Biochemist: Which surface does this minibinder cover on its target, the PTS sorbitol transporter subunit IIA from an unclassified Lactobacillus?

The target sequence is: MEFKTKITRIGSDALKAEDQMIVLFGTAVTDEIAEVSLGQEFIDPSTQKKFTIEAGDSILIGSKKYLVNYVGRMTQENMRSIGHVNLIFNTTDNHLASAVYLDGEMDPADISLGTIITYAKS

The starting binder is: MKSKRKKSKKTLLKEIEKQVEKYKNTKNSEESEEAILAMLVDLLKYVYKYDPEEVEYFLKELKKYLEER

In silico complex, binder last:
């Protein structure tokens, strides 16, 4: 089963190549936090409450594929409730609670309004 | 982003409390408190890059806020 979202908002400070981190929210975001984050909406909203993700799964940003190395303990809960996850690229040992750690570098050029993020089972 | 880190702790705490209220309006279970706190700790530490002592201050105030409402 795959889960697909669409980027609906890009905060003014949300995409910085040096951060190698993307903050995503669906709902429940204040204006302050919206500036440092991206908005995402599930293409099929009925699938959001069923969202799952595990190490070994994949995330596609557009057509670019990343392997999921590690998933924080609160990621599924926050994705199911408010569409929140932190994507961490070229990982460190700092294990955020609501995060997915991906193999490879983030390139801000890969992300625009309307970009599809696919959360795919292995 | 620097200007937001230079706001008073009280001002930032008000913004965080507003974020908590938005989250709670989409959930109504005790499990959501841990998820809310985890979301906010991640933001404070790794997005806003606050010092460990400042993060502990915010955590203490947020837990008190959540428990006393």
């Amino acid at each position: 089963m795959e889960f697909k979202t669409k980027i609906t908002r890009i905060g003014s400070d949300a995409l910085k190549a040096e951060d190698q981190m993307i903050v995503l929210f669906g709902t429940a975001v204040t204006d302050e936090i919206a500036e440092v984050s991206l908005g995402q909406e599930f293409i099929d909203p009925s699938t959001q409450k069923k969202f799952t993700i595990e190490a070994g799964d994949s995330i596609l940003i557009g057509s670019k594929k990343y392997l999921v190395n590690y998933v924080g303990r609160m990621t599924q809960e926050n994705m199911r409730s408010i569409g929140h996850v932190n994507l961490i690229f070229n990982t460190t040992d700092n294990h955020l609670a609501s995060a997915v750690y991906l193999d490879g570098e983030m390139d801000p050029a890969d992300i625009s309004l309307g970009t599809i993020i696919t959360y795919a089972k292995s | 982003m620097k200007s937001k880190r230079k706001k008073s702790k009280k001002t930032l705490l008000k913004e965080i409390e507003k974020q908590v209220e938005k989250y709670k309006n989409t959930k109504n279970s005790e499990e959501s408190e841990e998820a809310i706190l985890a979301m906010l700790v991640d933001l404070l530490k790794y997005v806003y890059k606050y010092d460990p002592e400042e993060v502990e201050y915010f955590l203490k105030e947020l837990k008190k806020y959540l428990e006393e409402r």

Structural biologist: Its two helices lie across a nonpolar patch that includes target F25, I33, V36, M74 and I82, bordered by loops at A28 to T30 and L96 to S98. All structures and outcomes here come from computed models and their interface scores, with no experimental confirmation.

Biochemist: The first step is D42E, in the binder's second helix. What does the aspartate touch?

Structural biologist: It rests on target L96 and A97 and hydrogen-bonds to the backbone of A97 and S98. The edit is predicted to weaken binding greatly, leaving no reliable pose. Glutamate keeps the charge, so its extra length probably misplaces the carboxylate.

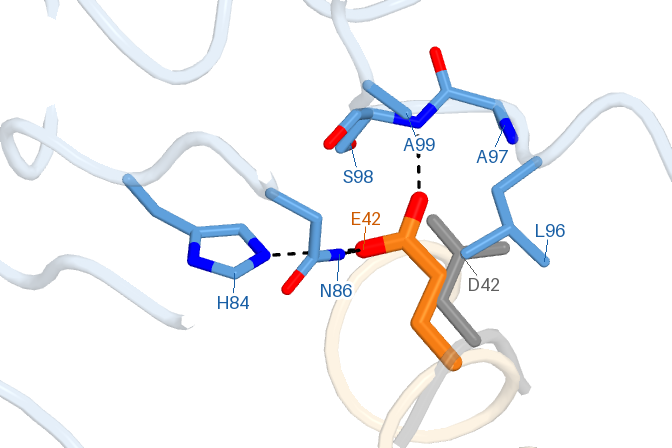
Binder edit D42E near target L96, A97 and S98, with the old side chain gray, the new one orange and target residues blue. Only one of the repeated predictions is pictured each time, with dashes for its possible hydrogen bonds; the text follows the consensus of the predictions, so the two can differ.

Biochemist: What about E34Q, D42S and V47T together?

Structural biologist: Binder E34 forms a salt bridge with target R73 and touches M74, D42 holds the loop just described, and V47 contacts target V36. The modelled interface deteriorates sharply, and the binder cannot be placed with confidence. Removing two charges and making a nonpolar contact polar could each contribute.

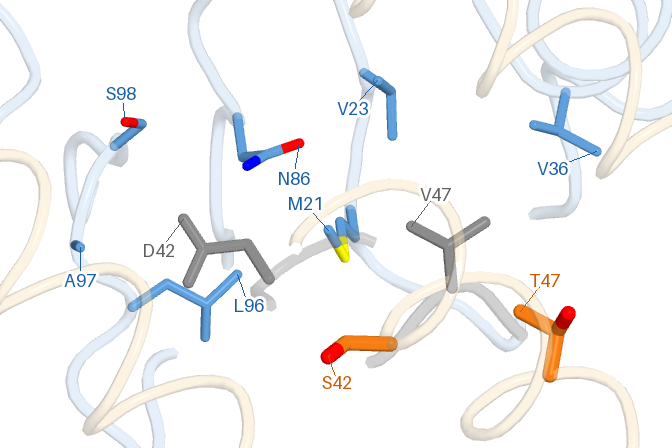
D42S and V47T laid onto the earlier pose, near target V36, L96, A97 and S98.

Biochemist: And K22L, in the first helix?

Structural biologist: The lysine lies against target A28, V29 and T30. This edit is predicted to strengthen binding, giving a new best design so far. Leucine touches the same residues, although binder Q19 loses contact with V29. The site presumably uses lysine's hydrocarbon stem, and leucine supplies similar packing without a charge to keep solvated.

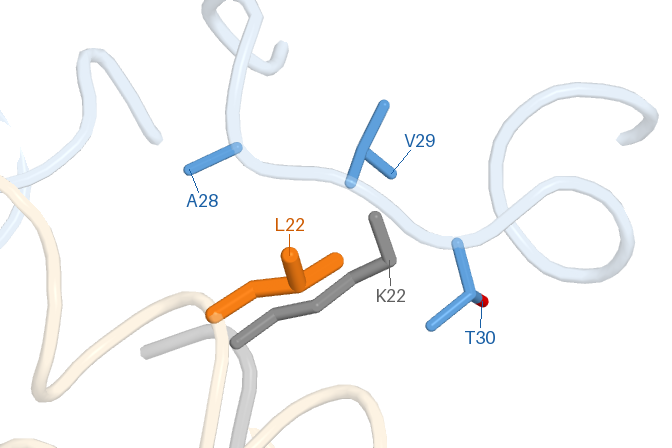
K22L beside target A28, V29 and T30.

Biochemist: With L22 carried forward, how does M39I fare?

Structural biologist: The methionine sits against target F25 and H84. The variant is far inferior by the score. Isoleucine keeps those partners and adds N78, but binder Y23 stops packing against target N78 and S81, and binder T26 leaves I82. Branching near the backbone may crowd a space that flexible methionine fits.

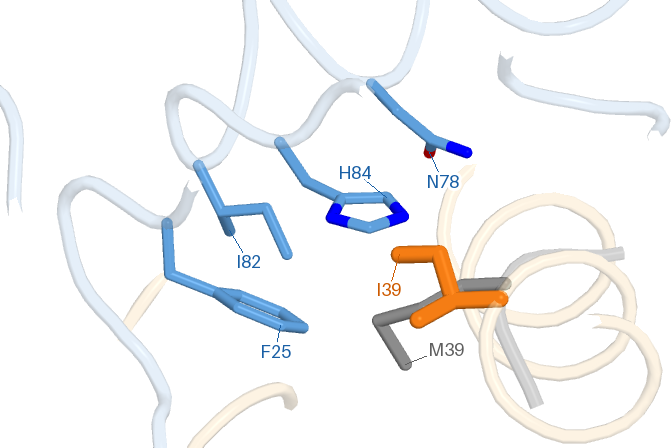
M39I among target F25, N78, I82 and H84.

Biochemist: One helical turn along, what happens with L43H?

Structural biologist: The leucine nestles against target F25 and I33. The edit is predicted to impair binding severely. Histidine keeps only I33, and binder E15 ends up near the like charge of target E32. A polar ring probably suits this greasy patch poorly.

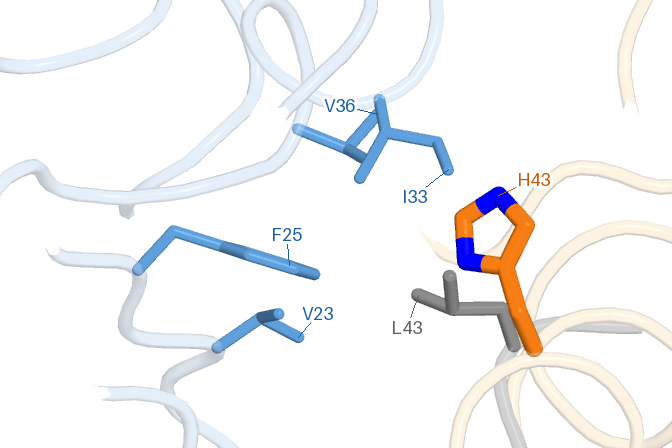
L43H near target V23, F25, I33 and V36.

Biochemist: Next come K7Q, E15Q and Q19R together.

Structural biologist: Binder K7 pairs with the charge of target E32, which E15 also touches. Binder Q19 hydrogen-bonds to the backbone of target A28 and T30 and lies against T30 and I33. The modelled interface deteriorates badly, with no trustworthy pose. Arginine may be too long for the glutamine's site, but the loss of lysine's charge could matter too.

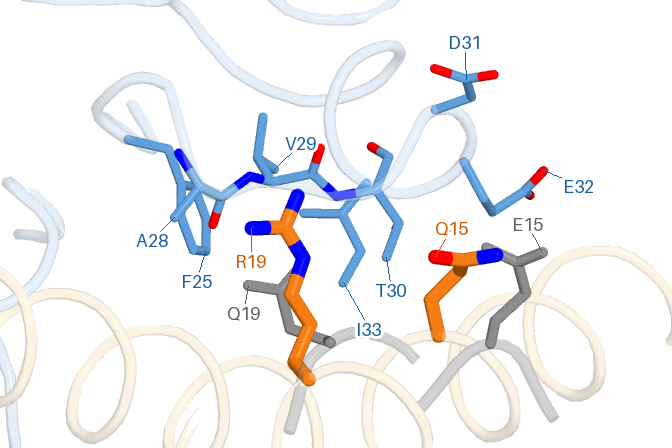
Q19R and E15Q laid onto the earlier pose, near target A28, T30, E32 and I33.

Biochemist: What of the combination E15D, E30D and D51S?

Structural biologist: Binder E15 leans on target E32, binder E30 only grazes target E77, and D51 has no lasting partner. Together the edits are predicted to improve binding, and all enter the best design so far. D15 hydrogen-bonds to target T30 and the backbone of E32, D30 forms a salt bridge with target K49, and S51 makes no steady contact. The shorter acid at 15 may fit the start of the target helix better, though no edit can be credited individually.

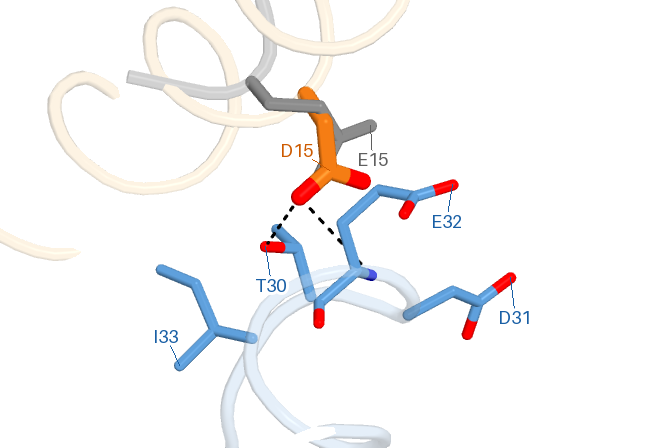
E15D beside target T30, D31, E32 and I33.

Biochemist: Then the same position changes again, with D15F.

Structural biologist: The aspartate packs against target T30 and E32 while making those hydrogen bonds. Its replacement is predicted to weaken binding substantially. Phenylalanine touches E32 and I33 but cannot make the bonds, and binder K7 loses its salt bridge to E32. That suggests polar fit matters more here than nonpolar bulk.

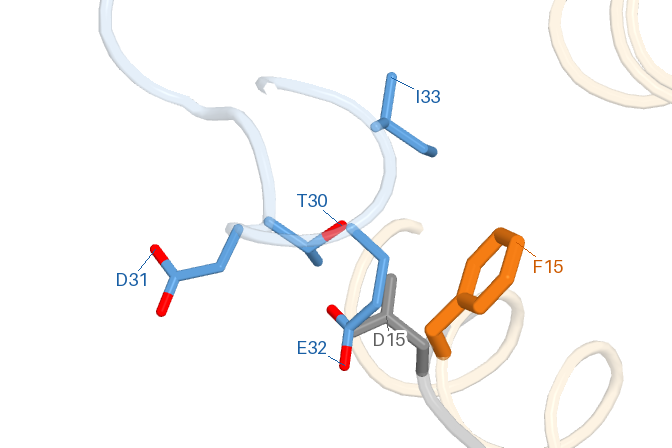
D15F beside target T30, E32 and I33.

Biochemist: Back in the second helix, how about D42T?

Structural biologist: The aspartate still bonds to the backbone of target A97 and S98. Threonine is inferior by the score. It contacts target N86 instead and makes neither bond, probably because a short hydroxyl group is a poor substitute for the carboxylate.

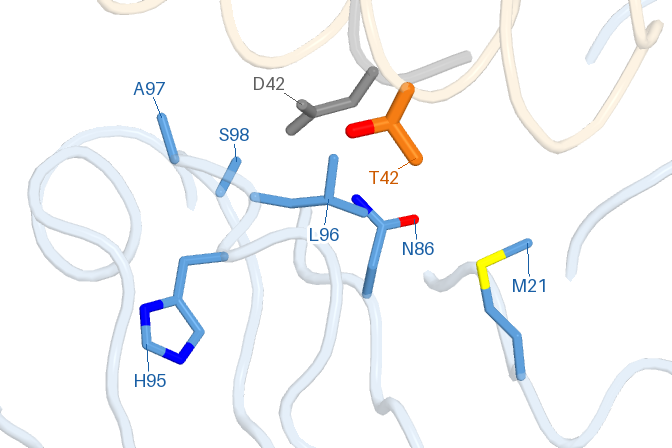
D42T near target N86, L96, A97 and S98.

Biochemist: And D42V?

Structural biologist: It replaces the same aspartate on the target's L96 to S98 loop. The modelled interface deteriorates, and the pose shifts. Valine touches target N86 and L96, but its side chain cannot hydrogen-bond. Taken together, the variants suggest that this loop needs both aspartate's reach and its acceptor oxygens.

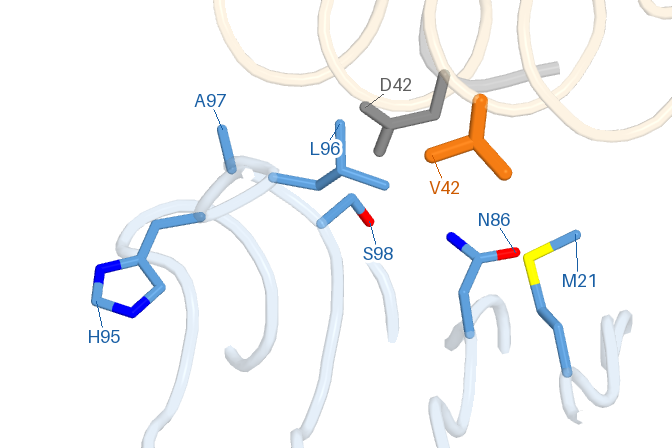
D42V near target N86, L96, A97 and S98.

Biochemist: What does A35G do, earlier in that helix?

Structural biologist: The alanine touches target E77, and its backbone hydrogen-bonds to target N78. The edit is predicted to strengthen binding and joins the best design so far. Glycine keeps the bond and gives up the E77 contact, while binder M1 gains target D19 and binder K4 pairs with target D13. Glycine usually destabilizes a helix, but losing the methyl may let this one settle more comfortably. The distant gains have no obvious explanation.

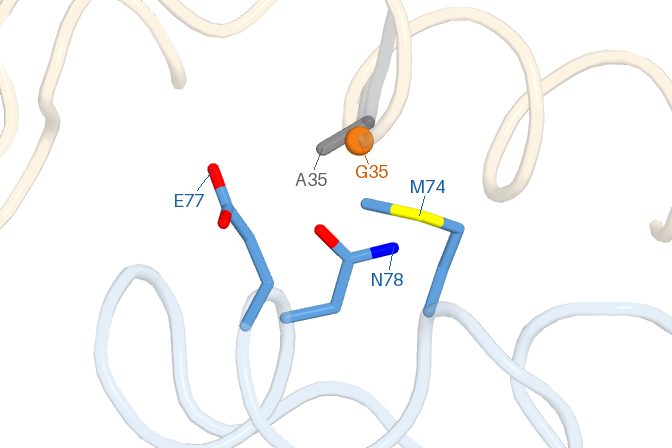
A35G beside target M74, E77 and N78.

Biochemist: With G35 in place, the next step is Y48F.

Structural biologist: The tyrosine rests on target V36. Predicted binding is essentially unchanged, so the edit is not kept. Phenylalanine makes the same contact, which implies that the hydroxyl contributes little.

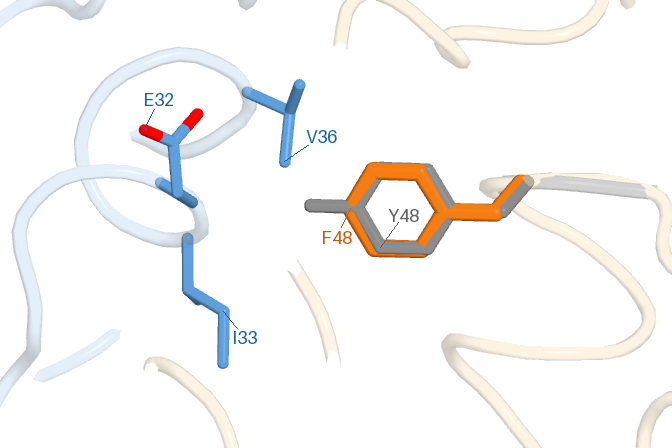
Y48F near target E32, I33 and V36.

Biochemist: How do M1L, I16F and E31I fare together?

Structural biologist: Binder M1 touches target D19 and M21, while I16 and E31 have no consistent partners. The variant is about level by the score and is not adopted. L1 just brushes target E18, F16 reaches I33, and I31 meets S81 and I82. Binder Y23 loses its hydrogen bond to target N78, so gains and losses may cancel.

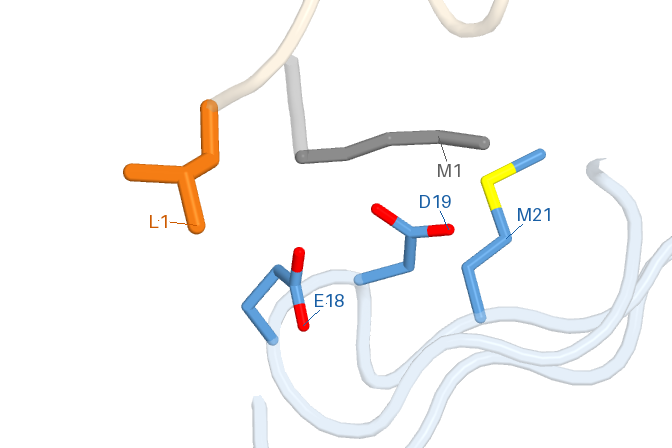
M1L near target E18, D19 and M21.

Biochemist: What about R5K, near the binder's N-terminus?

Structural biologist: The arginine has no stable contact with the target. The edit is predicted to impair binding. Lysine finds no partner either, but binder M1 leaves target D19 and M21, and binder K4 loses its bond to the D13 backbone. The tail may rearrange, though direct contacts at position 5 do not explain the result.

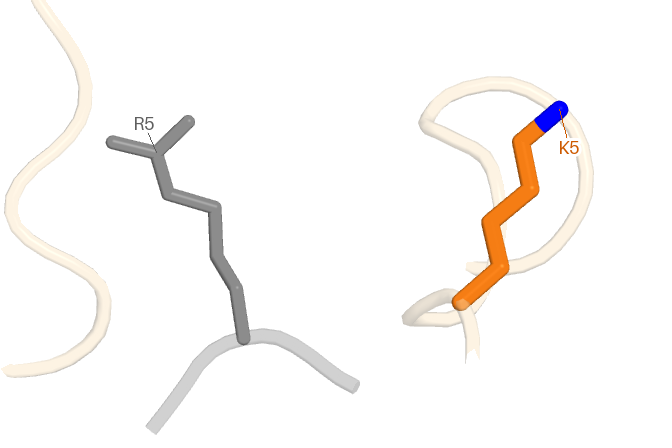
R5K with the old binder laid onto the new pose and no target residue close enough to be drawn.

Biochemist: And I16F on its own?

Structural biologist: The isoleucine has no regular partner on the target. The modelled interface holds about steady, and I16 stays. The ring again reaches target I33, while binder K4 loses its salt bridge to D13. An added contact need not bring a net gain.

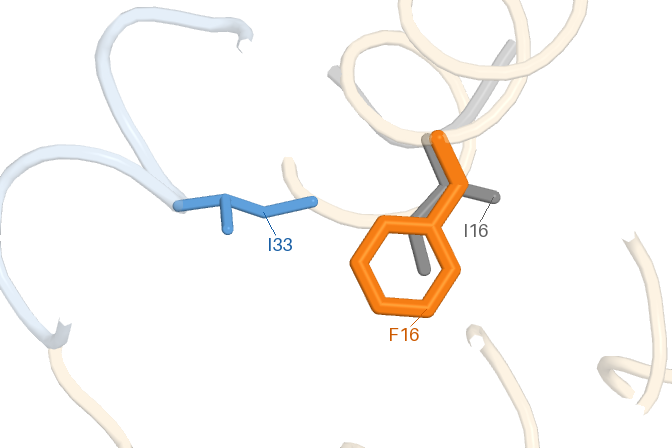
I16F beside target I33.

Biochemist: In the loop between the helices, what does N28I do?

Structural biologist: The asparagine hydrogen-bonds to the backbone of target R80 and touches S81. The variant is comparable by the score and is not carried forward. Isoleucine keeps the S81 contact without the bond, perhaps because water can satisfy that backbone equally well.

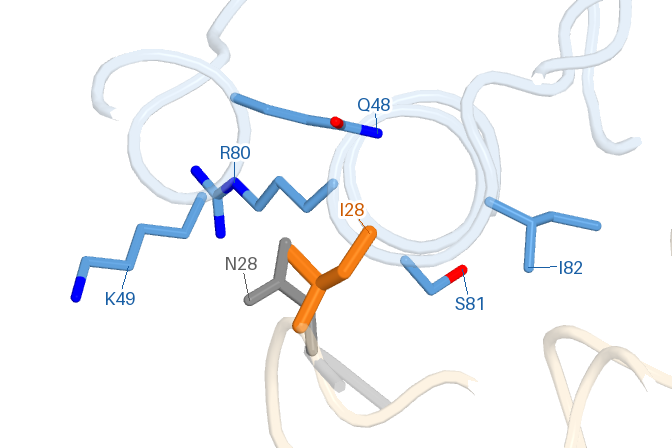
N28I near target R80, S81 and I82.

Biochemist: Now take M1L, K7M and A38S together.

Structural biologist: Binder M1 lies on target D19 and M21, K7 forms its salt bridge with target E32, and A38 touches target M74. The combination is predicted to weaken binding. L1 has no steady partner, M7 touches E32 without pairing charges, and S38 stays on M74. Binder K4 also loses its salt bridge to target D19. Weaker charge pairing or a hydroxyl beside methionine could be responsible.

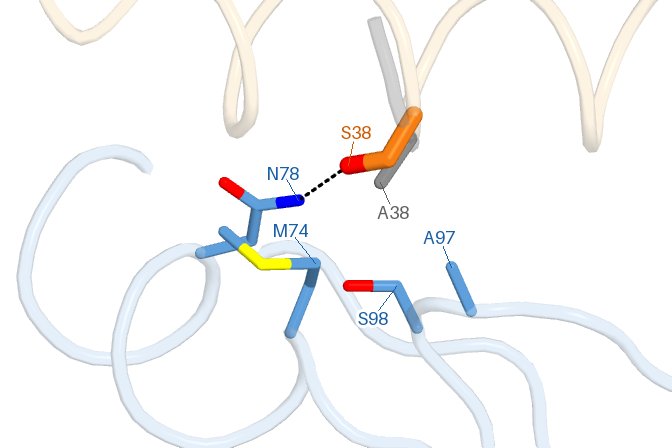
A38S near target M74, N78, A97 and S98.

Biochemist: What happens with Q19E, T26V and M39W?

Structural biologist: Binder Q19 bonds to the backbone of target A28 and T30, T26 touches target I82, and M39 lies against target F25 and H84. The modelled interface deteriorates drastically, and no dependable pose emerges. Glutamate lacks glutamine's hydrogen-bond donor and tryptophan may be too bulky, but the edits' effects cannot be separated.

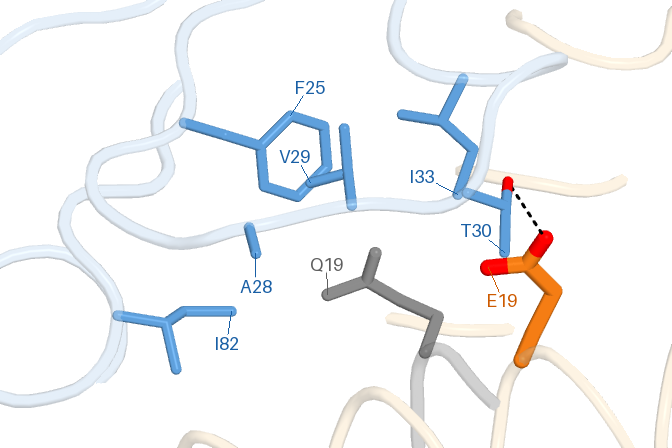
Q19E near target A28, V29, T30 and I33.

Biochemist: Which design is best overall?

Structural biologist: The one carrying E15D, K22L, E30D, A35G and D51S. It is far superior to the start by the score, and its interface is predicted with confidence.

Its sequence is: MKSKRKKSKKTLLKDIEKQVELYKNTKNSDESEEGILAMLVDLLKYVYKYSPEEVEYFLKELKKYLEER

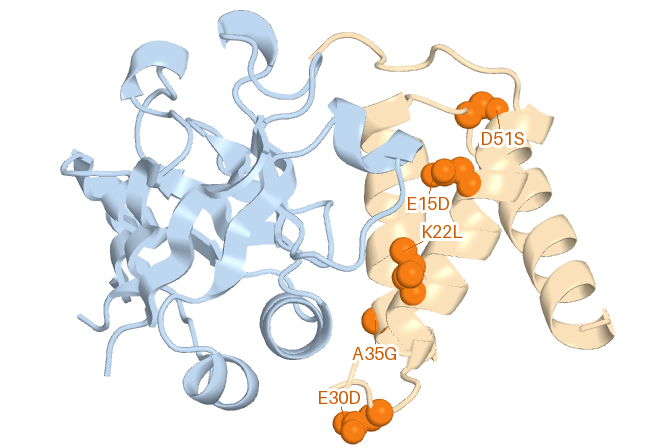
The whole final complex, with the target pale blue, the binder pale orange and side chains that differ from the start as orange spheres.

Biochemist: So what does this target want from a binder?

Structural biologist: The predictions favor a nonpolar center with closely fitted polar groups around it. Binder M39 and L43 cover the patch around target F25, I33 and H84, leucine at 22 suits the A28 to T30 loop, and glycine at 35 suits the close approach to N78. Aspartate is favored at 42 for the backbone of target A97 and S98, and probably at 15 for T30.

Binder Q19 and the salt bridges from K7 to target E32 and from E34 to target R73 look worth keeping, although they were only edited in combinations. Positions 16, 28 and 48 tolerate the nonpolar replacements tried. The models argue against a longer or uncharged residue at 42, early branching at 39, a polar ring at 43 and aromatic bulk at 15.